# Designing a minibinder for an ABM domain-containing protein

## The starting design and how it sits

The starting design is a 78-residue helical minibinder that lays helices 1 and 3 across the strands of its target, an ABM domain-containing protein from the Terrabacteria group. All structures and binding effects here are model predictions, so experiments might show something different.

Target: MEHVRIATYEIKKGSFQEIADVAKTGMLRTFQEQPGFIRYGLADLGDKTCLSLSLWETRHAADSSVPVAANWVREHMSDRVELRSSLIGDFAFNEGTLAKV

Starting binder: HQEEEAEGLSPEERRELSQFLFSVVTRVLEEAVEEGKLKEELARRFIRILREAFKESPLAGWRLVERIRRIIERANQQ

The predicted pose of the binder on its target:
């Protein structure tokens, strides 16, 4: 069973691509250091809204990712993005049709 | 071009994202019903409107998720 954290951010400054470039190197590395990390992805939803999606082996790992992400954003992105929403849920199956996250 | 720089998300990948988000949120709502935190009738109504919103776009769907969460939070504080 995979546990997913979905977070959305308002882009206050800069482009989605600039944010994604920094996140590929900074946030991904930070998450890779956390126990239970599986996958991380970023999507441009339009309307200056960025969606962050991370997958974790346990619910505890997903819960623990929230303050880790918040600290990283505060230190590296504080004037560029602002958190709008966060949701943790379970995803008990994946038939392989959702391949890129 | 923002699509390519967003890691190559195609229109198909956006549709798949909507399907994924809808399935996660649907499960969260069903669990709330099982735990007695949400009436089944209301959950079914939320799921119907979420399905339509996510068909339009992942953004439209997620905006509705945010509104529904506020509605549920208010109901549970009373």
């Amino acid at each position: 069973m995979e546990h997913v954290r979905i977070a959305t951010y308002e882009i206050k400054k800069g482009s989605f691509q600039e944010i994604a470039d920094v996140a590929k190197t900074g946030m991904l590395r930070t998450f890779q250091e956390q126990p239970g990390f599986i996958r991380y992805g970023l999507a441009d939803l339009g309307d200056k809204t960025c969606l962050s999606l991370s997958l974790w082996e346990t619910r505890h790992a997903a819960d623990s990712s929230v303050p880790v992400a918040a600290n990283w954003v505060r230190e590296h992105m504080s004037d560029r993005v602002e958190l709008r929403s966060s949701l943790i849920g379970d995803f008990a199956f994946n038939e392989g049709t959702l391949a890129k996250v | 071009h923002q699509e390519e720089e967003a890691e190559g998300l195609s229109p198909e990948e956006r549709r798949e994202l909507s399907q994924f988000l809808f399935s996660v949120v649907t499960r969260v709502l069903e669990e709330a019903v099982e735990e007695g935190k949400l009436k089944e009738e209301l959950a079914r109504r939320f799921i119907r409107i979420l399905r339509e919103a996510f068909k339009e776009s992942p953004l439209a769907g997620w905006r509705l998720v945010e509104r529904i969460r506020r509605i549920i939070e208010r109901a549970n504080q009373q």

On binder helix 1, F20 rests among target V4, L53, F91 and L98, while L21, V24 and V28 cover target L51, I6 and L87 between them. Binder E31 lies near the similarly charged target D90.

On helix 3, W62 lies over target I6, T8 and L87, and L59 meets target L45 and T49. Binder R63 and E66 form salt bridges with target D47 and R84 respectively, and binder R69 hydrogen-bonds to the backbone of target S86.

Each round mutates the running best, initially this design, and is compared with it.

## The two helices and the N-terminal loop

Round 1. Claim: the E7Y, W62H variant is predicted to bind better than the running best. Agree or disagree?

Result: Disagree; it is predicted to bind far worse. Binder E7 has no lasting contact, whereas W62 covers target I6, T8 and L87 and hydrogen-bonds to target S85. The variant cannot be placed reliably, so its contacts are unknown. A smaller, polar histidine may suit that largely nonpolar surface poorly, but Y7 could contribute. Both mutations are dropped.

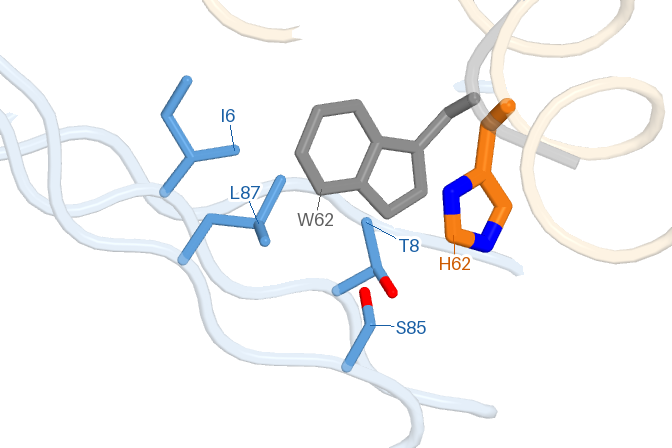
W62H near target I6, T8, S85 and L87, with the old side chain in gray, the new one in orange and target residues in blue. These views use one predicted model apiece and draw its polar contacts as dashes; the description keeps to bonds found in a majority of the models.

Round 2. Evaluate A6L with F20S: is the prediction a better binder, a worse binder, or equivalent?

Result: A worse predicted binder. Binder position 6 only grazes the target with either side chain. S20 keeps target F91 but gives up V4, L53 and L98. Serine is probably too short and polar for this hydrophobic patch, although the pairing leaves that unproven. Neither is kept.

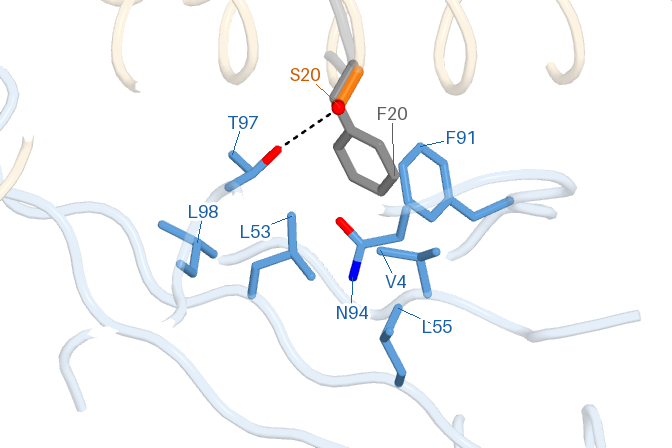
F20S beside target V4, L53, F91 and L98.

Round 3. In short, what is the expected effect of E16R with R27A on binding?

Result: Expected to diminish binding. Binder E16 brushes target T97 and L98, and binder R27 brushes target D90; neither replacement holds a contact. The binder also moves, and its R63 loses a hydrogen bond to target T49. Removing a positive charge near D90 may matter, but the effects cannot be separated. The running best stands.

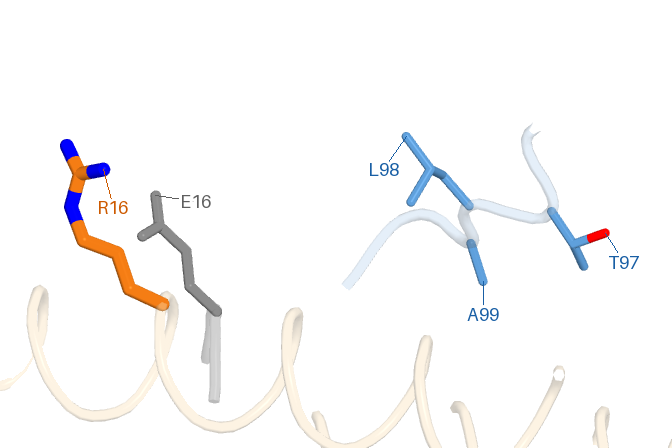
E16R near target T97, L98 and A99.

Round 4. Claim: the E7S, R69Q variant is predicted to bind better. Agree or disagree?

Result: Agree, it is predicted to bind better. Binder S7 skims target F16, where E7 had no regular partner. Q69 retains the arginine's hydrogen bond to the backbone of target S86, an interaction that needs no charge. These small differences do not explain the gain or assign it to either mutation. Both enter the running best.

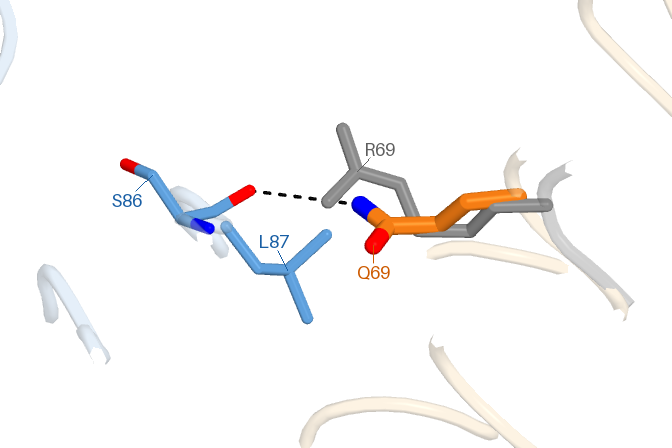
R69Q beside target S86 and L87.

## Helix 3 and its surroundings

Round 5. Evaluate L17M with R63D: better, worse, or equivalent in the model?

Result: A worse predicted binder. Binder M17 reaches target V101, whereas L17 lightly touched target A43, L45 and L53. Binder D63 forms a salt bridge with target R84, but loses the arginine's bridge to target D47 and hydrogen bond to target T49. The binder settles differently, and the new charge pair may not repay those losses. Both are discarded.

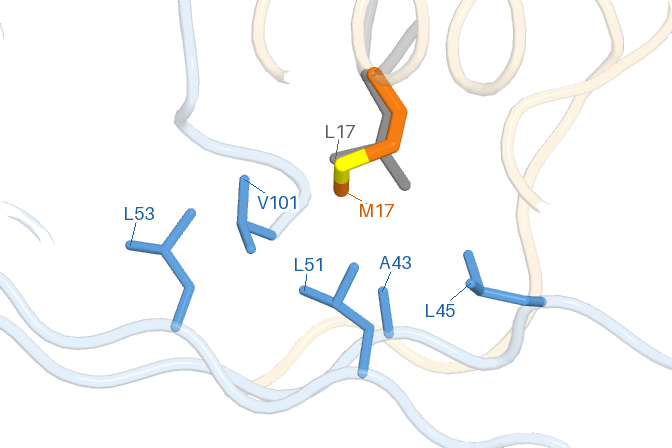
L17M among target A43, L45, L51, L53 and V101.

Round 6. Briefly, what is A6P expected to do to binding?

Result: Expected to have essentially no effect. In the running best, binder A6 leans on target Q17, and proline lets that contact go. This loop contact seems to contribute little. A6 stays.

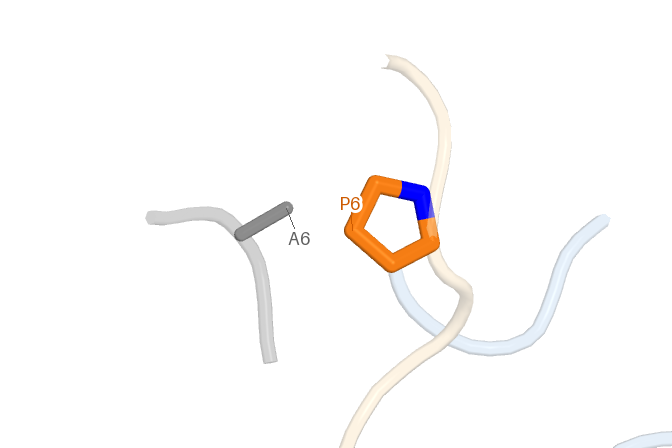
A6P, with the old binder overlaid on the new pose and no target residue near enough to draw.

Round 7. Claim: the W62M variant is predicted to bind better. Agree or disagree?

Result: Agree, predicted binding improves. Binder M62 keeps target I6 and T8 and adds L45, while giving up target L87 and the hydrogen bond to S85. Binder L17 now meets target L51, and binder E66 loses a hydrogen bond to target T8. Binder R63 moves away from target R84, though binder R70 brings another positive charge near it.

A flexible, nonpolar chain may fit here better than a rigid ring, which would also agree with the histidine result. W62M is carried forward.

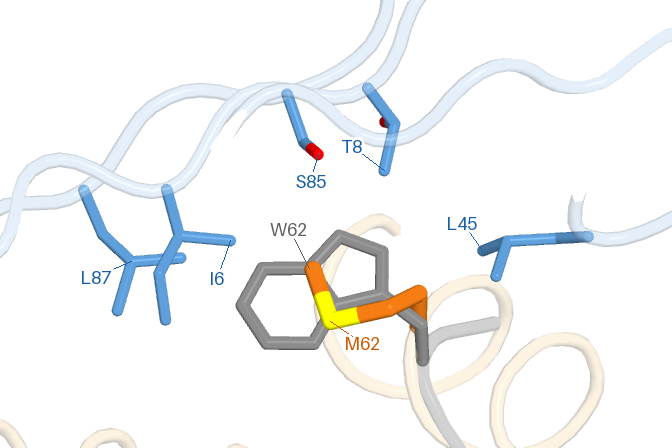
W62M with target I6, T8, L45, S85 and L87.

Round 8. Evaluate S7A: is predicted binding better, worse, or equivalent?

Result: Equivalent in the model. Binder S7 now rests against target D44, which alanine only grazes. The serine hydroxyl therefore appears dispensable. The running best keeps S7.

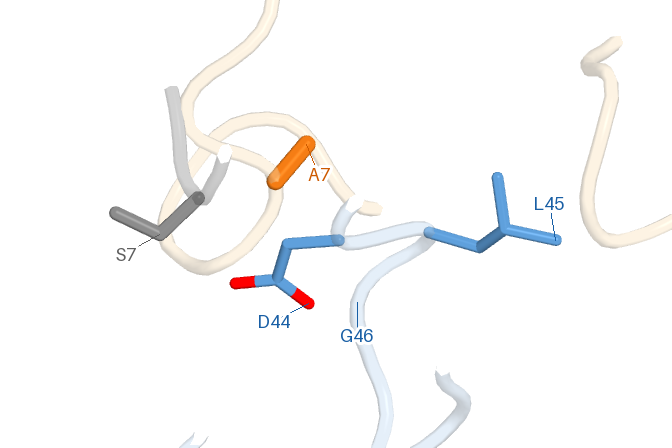
S7A near target D44, L45 and G46, with the old binder overlaid on the new pose.

Round 9. What is the expected effect of V65F on binding?

Result: Expected to diminish binding greatly. Binder F65 presses on target L87, which valine scarcely reached, and binder E66 gains contact with target S85. However, binder V28 loses target L87, M62 loses target I6, and L17 loses target L51. The ring may act as a wedge, disturbing the fit of both helices. V65 stays.

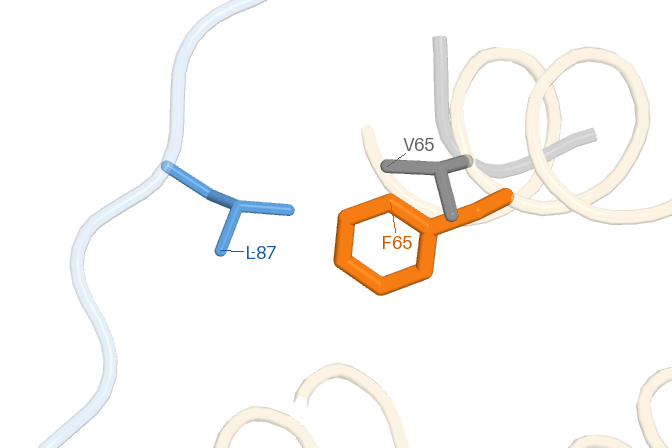
V65F beside target L87.

## Helix 1 and the hydrophobic patch

Round 10. Claim: the E4L, V24Y variant is predicted to bind better. Agree or disagree?

Result: Disagree; it is predicted to bind far worse. Binder position 4 loses only a glancing contact with target K24. Binder V24 sits on target I6 and F91, whereas Y24 spreads over target V4, I6, L87, I88 and G89, hydrogen-bonding to the backbones of V4 and G89.

Although binder V65 gains target L87, binder F20 loses target V4 and M62 loses target I6. Tyrosine probably crowds out its neighbours, though it is not tested alone. Both mutations are dropped.

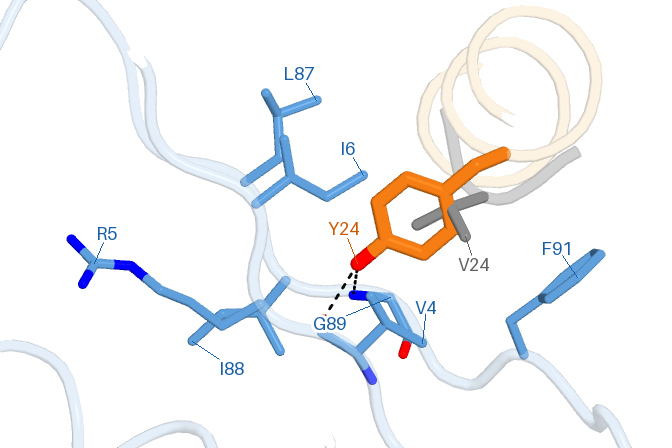
V24Y among target V4, I6, L87, I88, G89 and F91.

Round 11. Evaluate F20I with L59V: better, worse, or equivalent in the model?

Result: A worse predicted binder. Binder F20 spans target V4, L53, F91, F93 and L98, but I20 holds only F91. Binder V59 retains target L45 and T49, while binder M62 loses L45. A short, branched chain at position 20 may lack the necessary reach, though L59V may share the cost. Neither is kept.

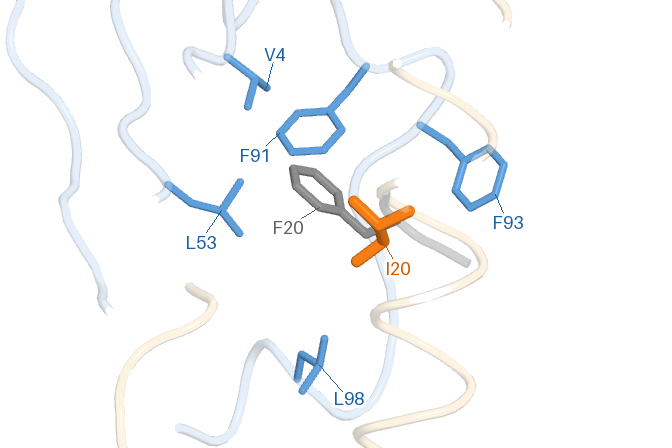
F20I with target V4, L53, F91, F93 and L98.

Round 12. How are E4Y and S23L together expected to affect binding?

Result: Expected to make little difference. Binder E4 grazes target K24 and binder S23 touches target F91, but neither larger replacement finds a lasting partner. Binder M62 also loses target L45. The added hydrophobic bulk apparently goes unused, and the running best stands.

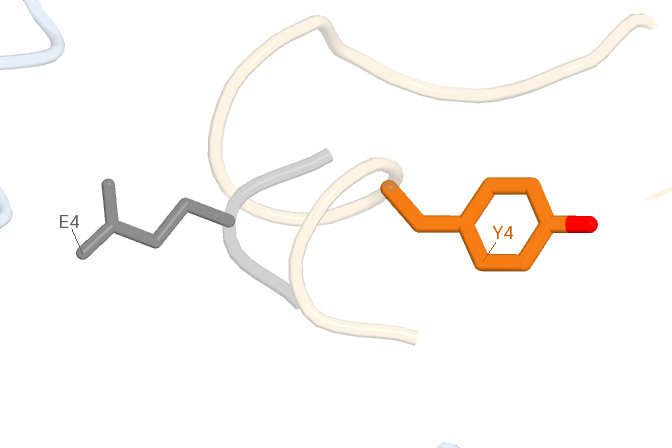
E4Y, with the old binder overlaid on the new pose and no target residue within drawing range.

Round 13. Claim: the E16S variant is predicted to bind better. Agree or disagree?

Result: Disagree; predicted binding is about equal. Binder position 16 trades a faint contact with target T97 for faint ones with L98 and A99, and binder V24 loses target F91. The negative charge seems unnecessary at this rim position. E16 stays.

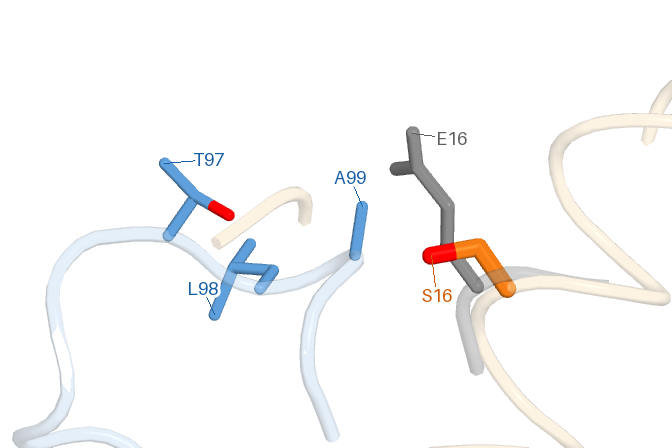
E16S near target T97, L98 and A99.

Round 14. Evaluate F20M with V24A: is the prediction better, worse, or equivalent?

Result: A worse predicted binder. Binder M20 keeps target L53, F91 and L98 but loses V4 and F93. Binder A24 only skims the surface, where valine sat firmly on target I6 and F91. Trimming neighbouring side chains may leave the patch underfilled; this round alone cannot divide the cost. Both are discarded.

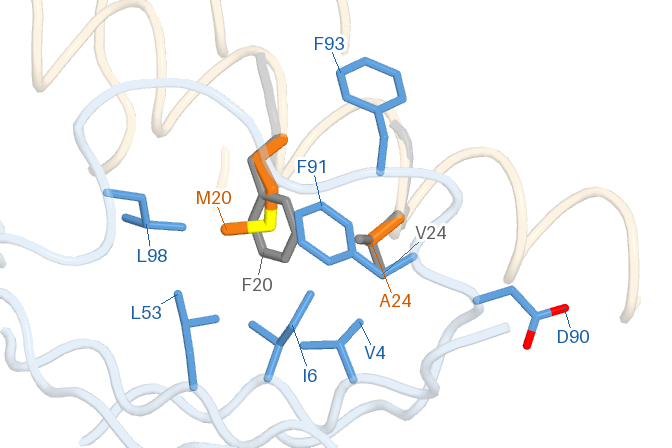
F20M and V24A with target V4, I6, L53, F91, F93 and L98.

## Helix 1 and the surface around it

Round 15. What is the expected effect of V28Y with A32L?

Result: Expected to enhance binding. Binder Y28 lies against target L87, as valine did, and binder V25 now joins it. Binder position 32 stays clear of the target before and after. The ring may help enclose L87, or leucine may stabilize the helix; neither effect is isolated. Both enter the running best.

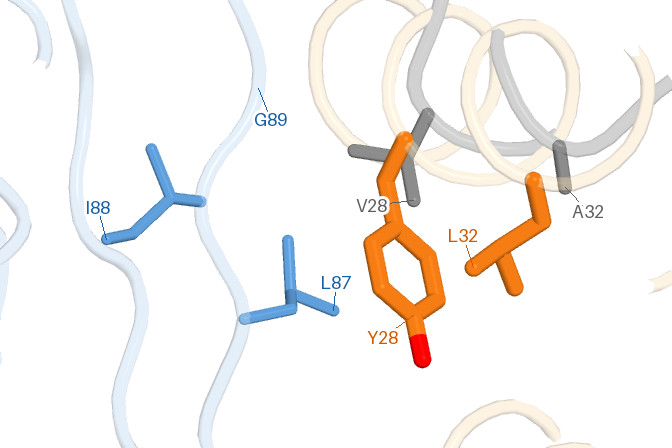
V28Y and A32L near target L87, I88 and G89.

Round 16. Claim: F20M alone is predicted to bind better than the running best. Agree or disagree?

Result: Disagree; it is about equal in the model. Binder M20 retains target L53 and F91 but loses V4 and L98. Meanwhile binder R27 gains a salt bridge with target D90 and contact with target A92, and binder E31 moves away from D90.

A long nonpolar chain can apparently stand in for the ring. That points toward V24A in round 14, although the background has since changed. F20 stays.

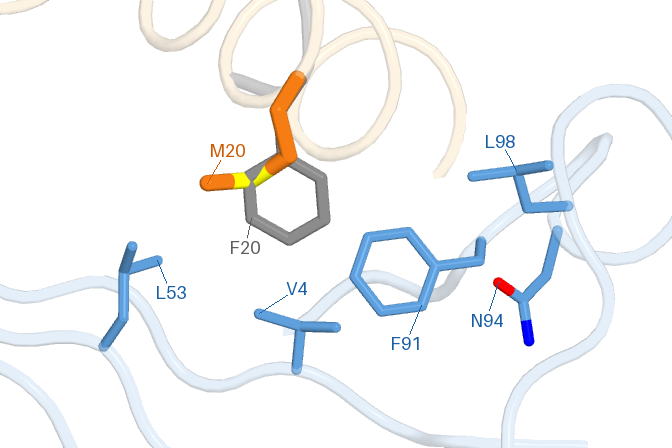
F20M beside target V4, L53, F91 and L98.

Round 17. Evaluate S7P with L17F: better, worse, or equivalent in the model?

Result: Equivalent predicted binding. Binder P7 loses serine's light touch on target D44. Binder F17 meets target A43 instead of L51, and binder M62 picks up L51. The nonpolar contacts seem to be redistributed without net benefit. Neither mutation is kept.

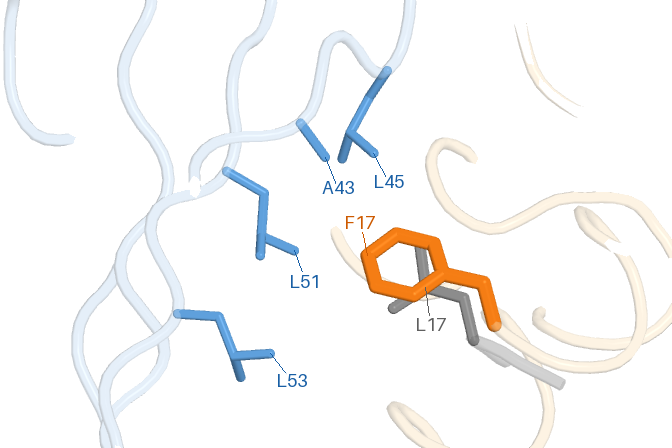
L17F among target A43, L45, L51 and L53.

Round 18. Briefly, what is the expected effect of E31H?

Result: Expected to enhance binding. Binder E31 forms a salt bridge with target R59 but sits near the negative target D90. Histidine gives up that bridge and hydrogen-bonds to D90. Binder R27 gains a salt bridge with D90 too, while binder V24 loses target F91. Replacing repulsion with favorable pairing plausibly outweighs the losses. E31H is carried forward.

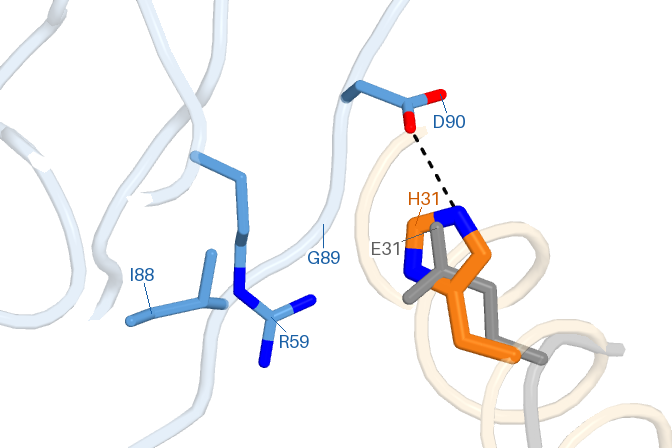
E31H with target R59, I88, G89 and D90.

Round 19. Claim: the E56K, I71K variant is predicted to bind better. Agree or disagree?

Result: Disagree; predicted binding is about equal. Binder positions 56, on helix 2, and 71, on helix 3, have no lasting target contact before or after. The lysines probably lie too far from the interface to matter. The running best stands.

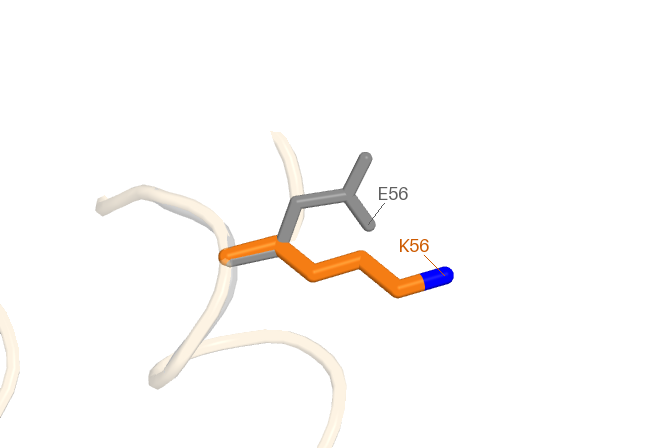
E56K, with no target residue close enough to show.

## The overall best design

The best design comes from round 18 and carries E7S, V28Y, E31H, A32L, W62M and R69Q. It is predicted to bind far better than the start, and its interface is modelled with confidence.

Final binder: HQEEEASGLSPEERRELSQFLFSVVTRYLEHLVEEGKLKEELARRFIRILREAFKESPLAGMRLVERIQRIIERANQQ

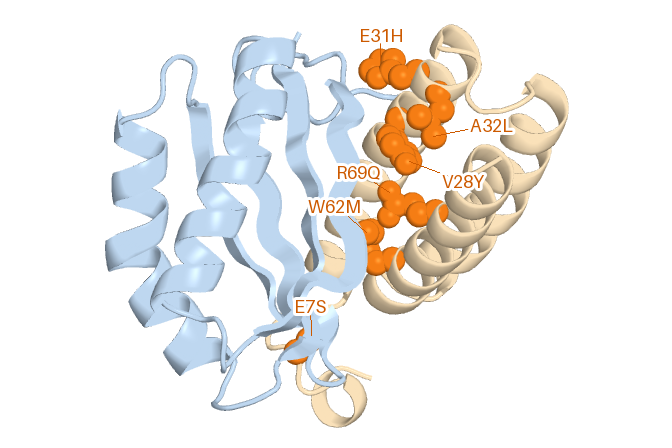
The whole final complex, with the target in pale blue, the binder in pale orange and side chains that differ from the start as orange spheres.

## What this target wants

The predictions favor a closely fitted nonpolar core. Binder position 20 suits phenylalanine, or methionine, against target L53, F91 and their neighbours. Position 24 suits a modest valine over target V4 and I6, and position 62 a flexible methionine over target I6, T8 and L45. Binder L17, L21 and L59 extend this core, while V25 and Y28 cover target L87.

Around the rim, the predictions favor complementary polar groups: binder R27 and H31 for target D90, R63 for target D47, and a hydrogen-bonding side chain such as Q69 for the backbone of target S86.

They disfavor a ring at binder position 65 and a negative charge at 31. Paired mutations also caution against short chains at 20, tyrosine or alanine at 24, histidine at 62, and removing the arginines at 27 and 63. A new contact offers little predicted benefit when it comes at the expense of the surrounding core.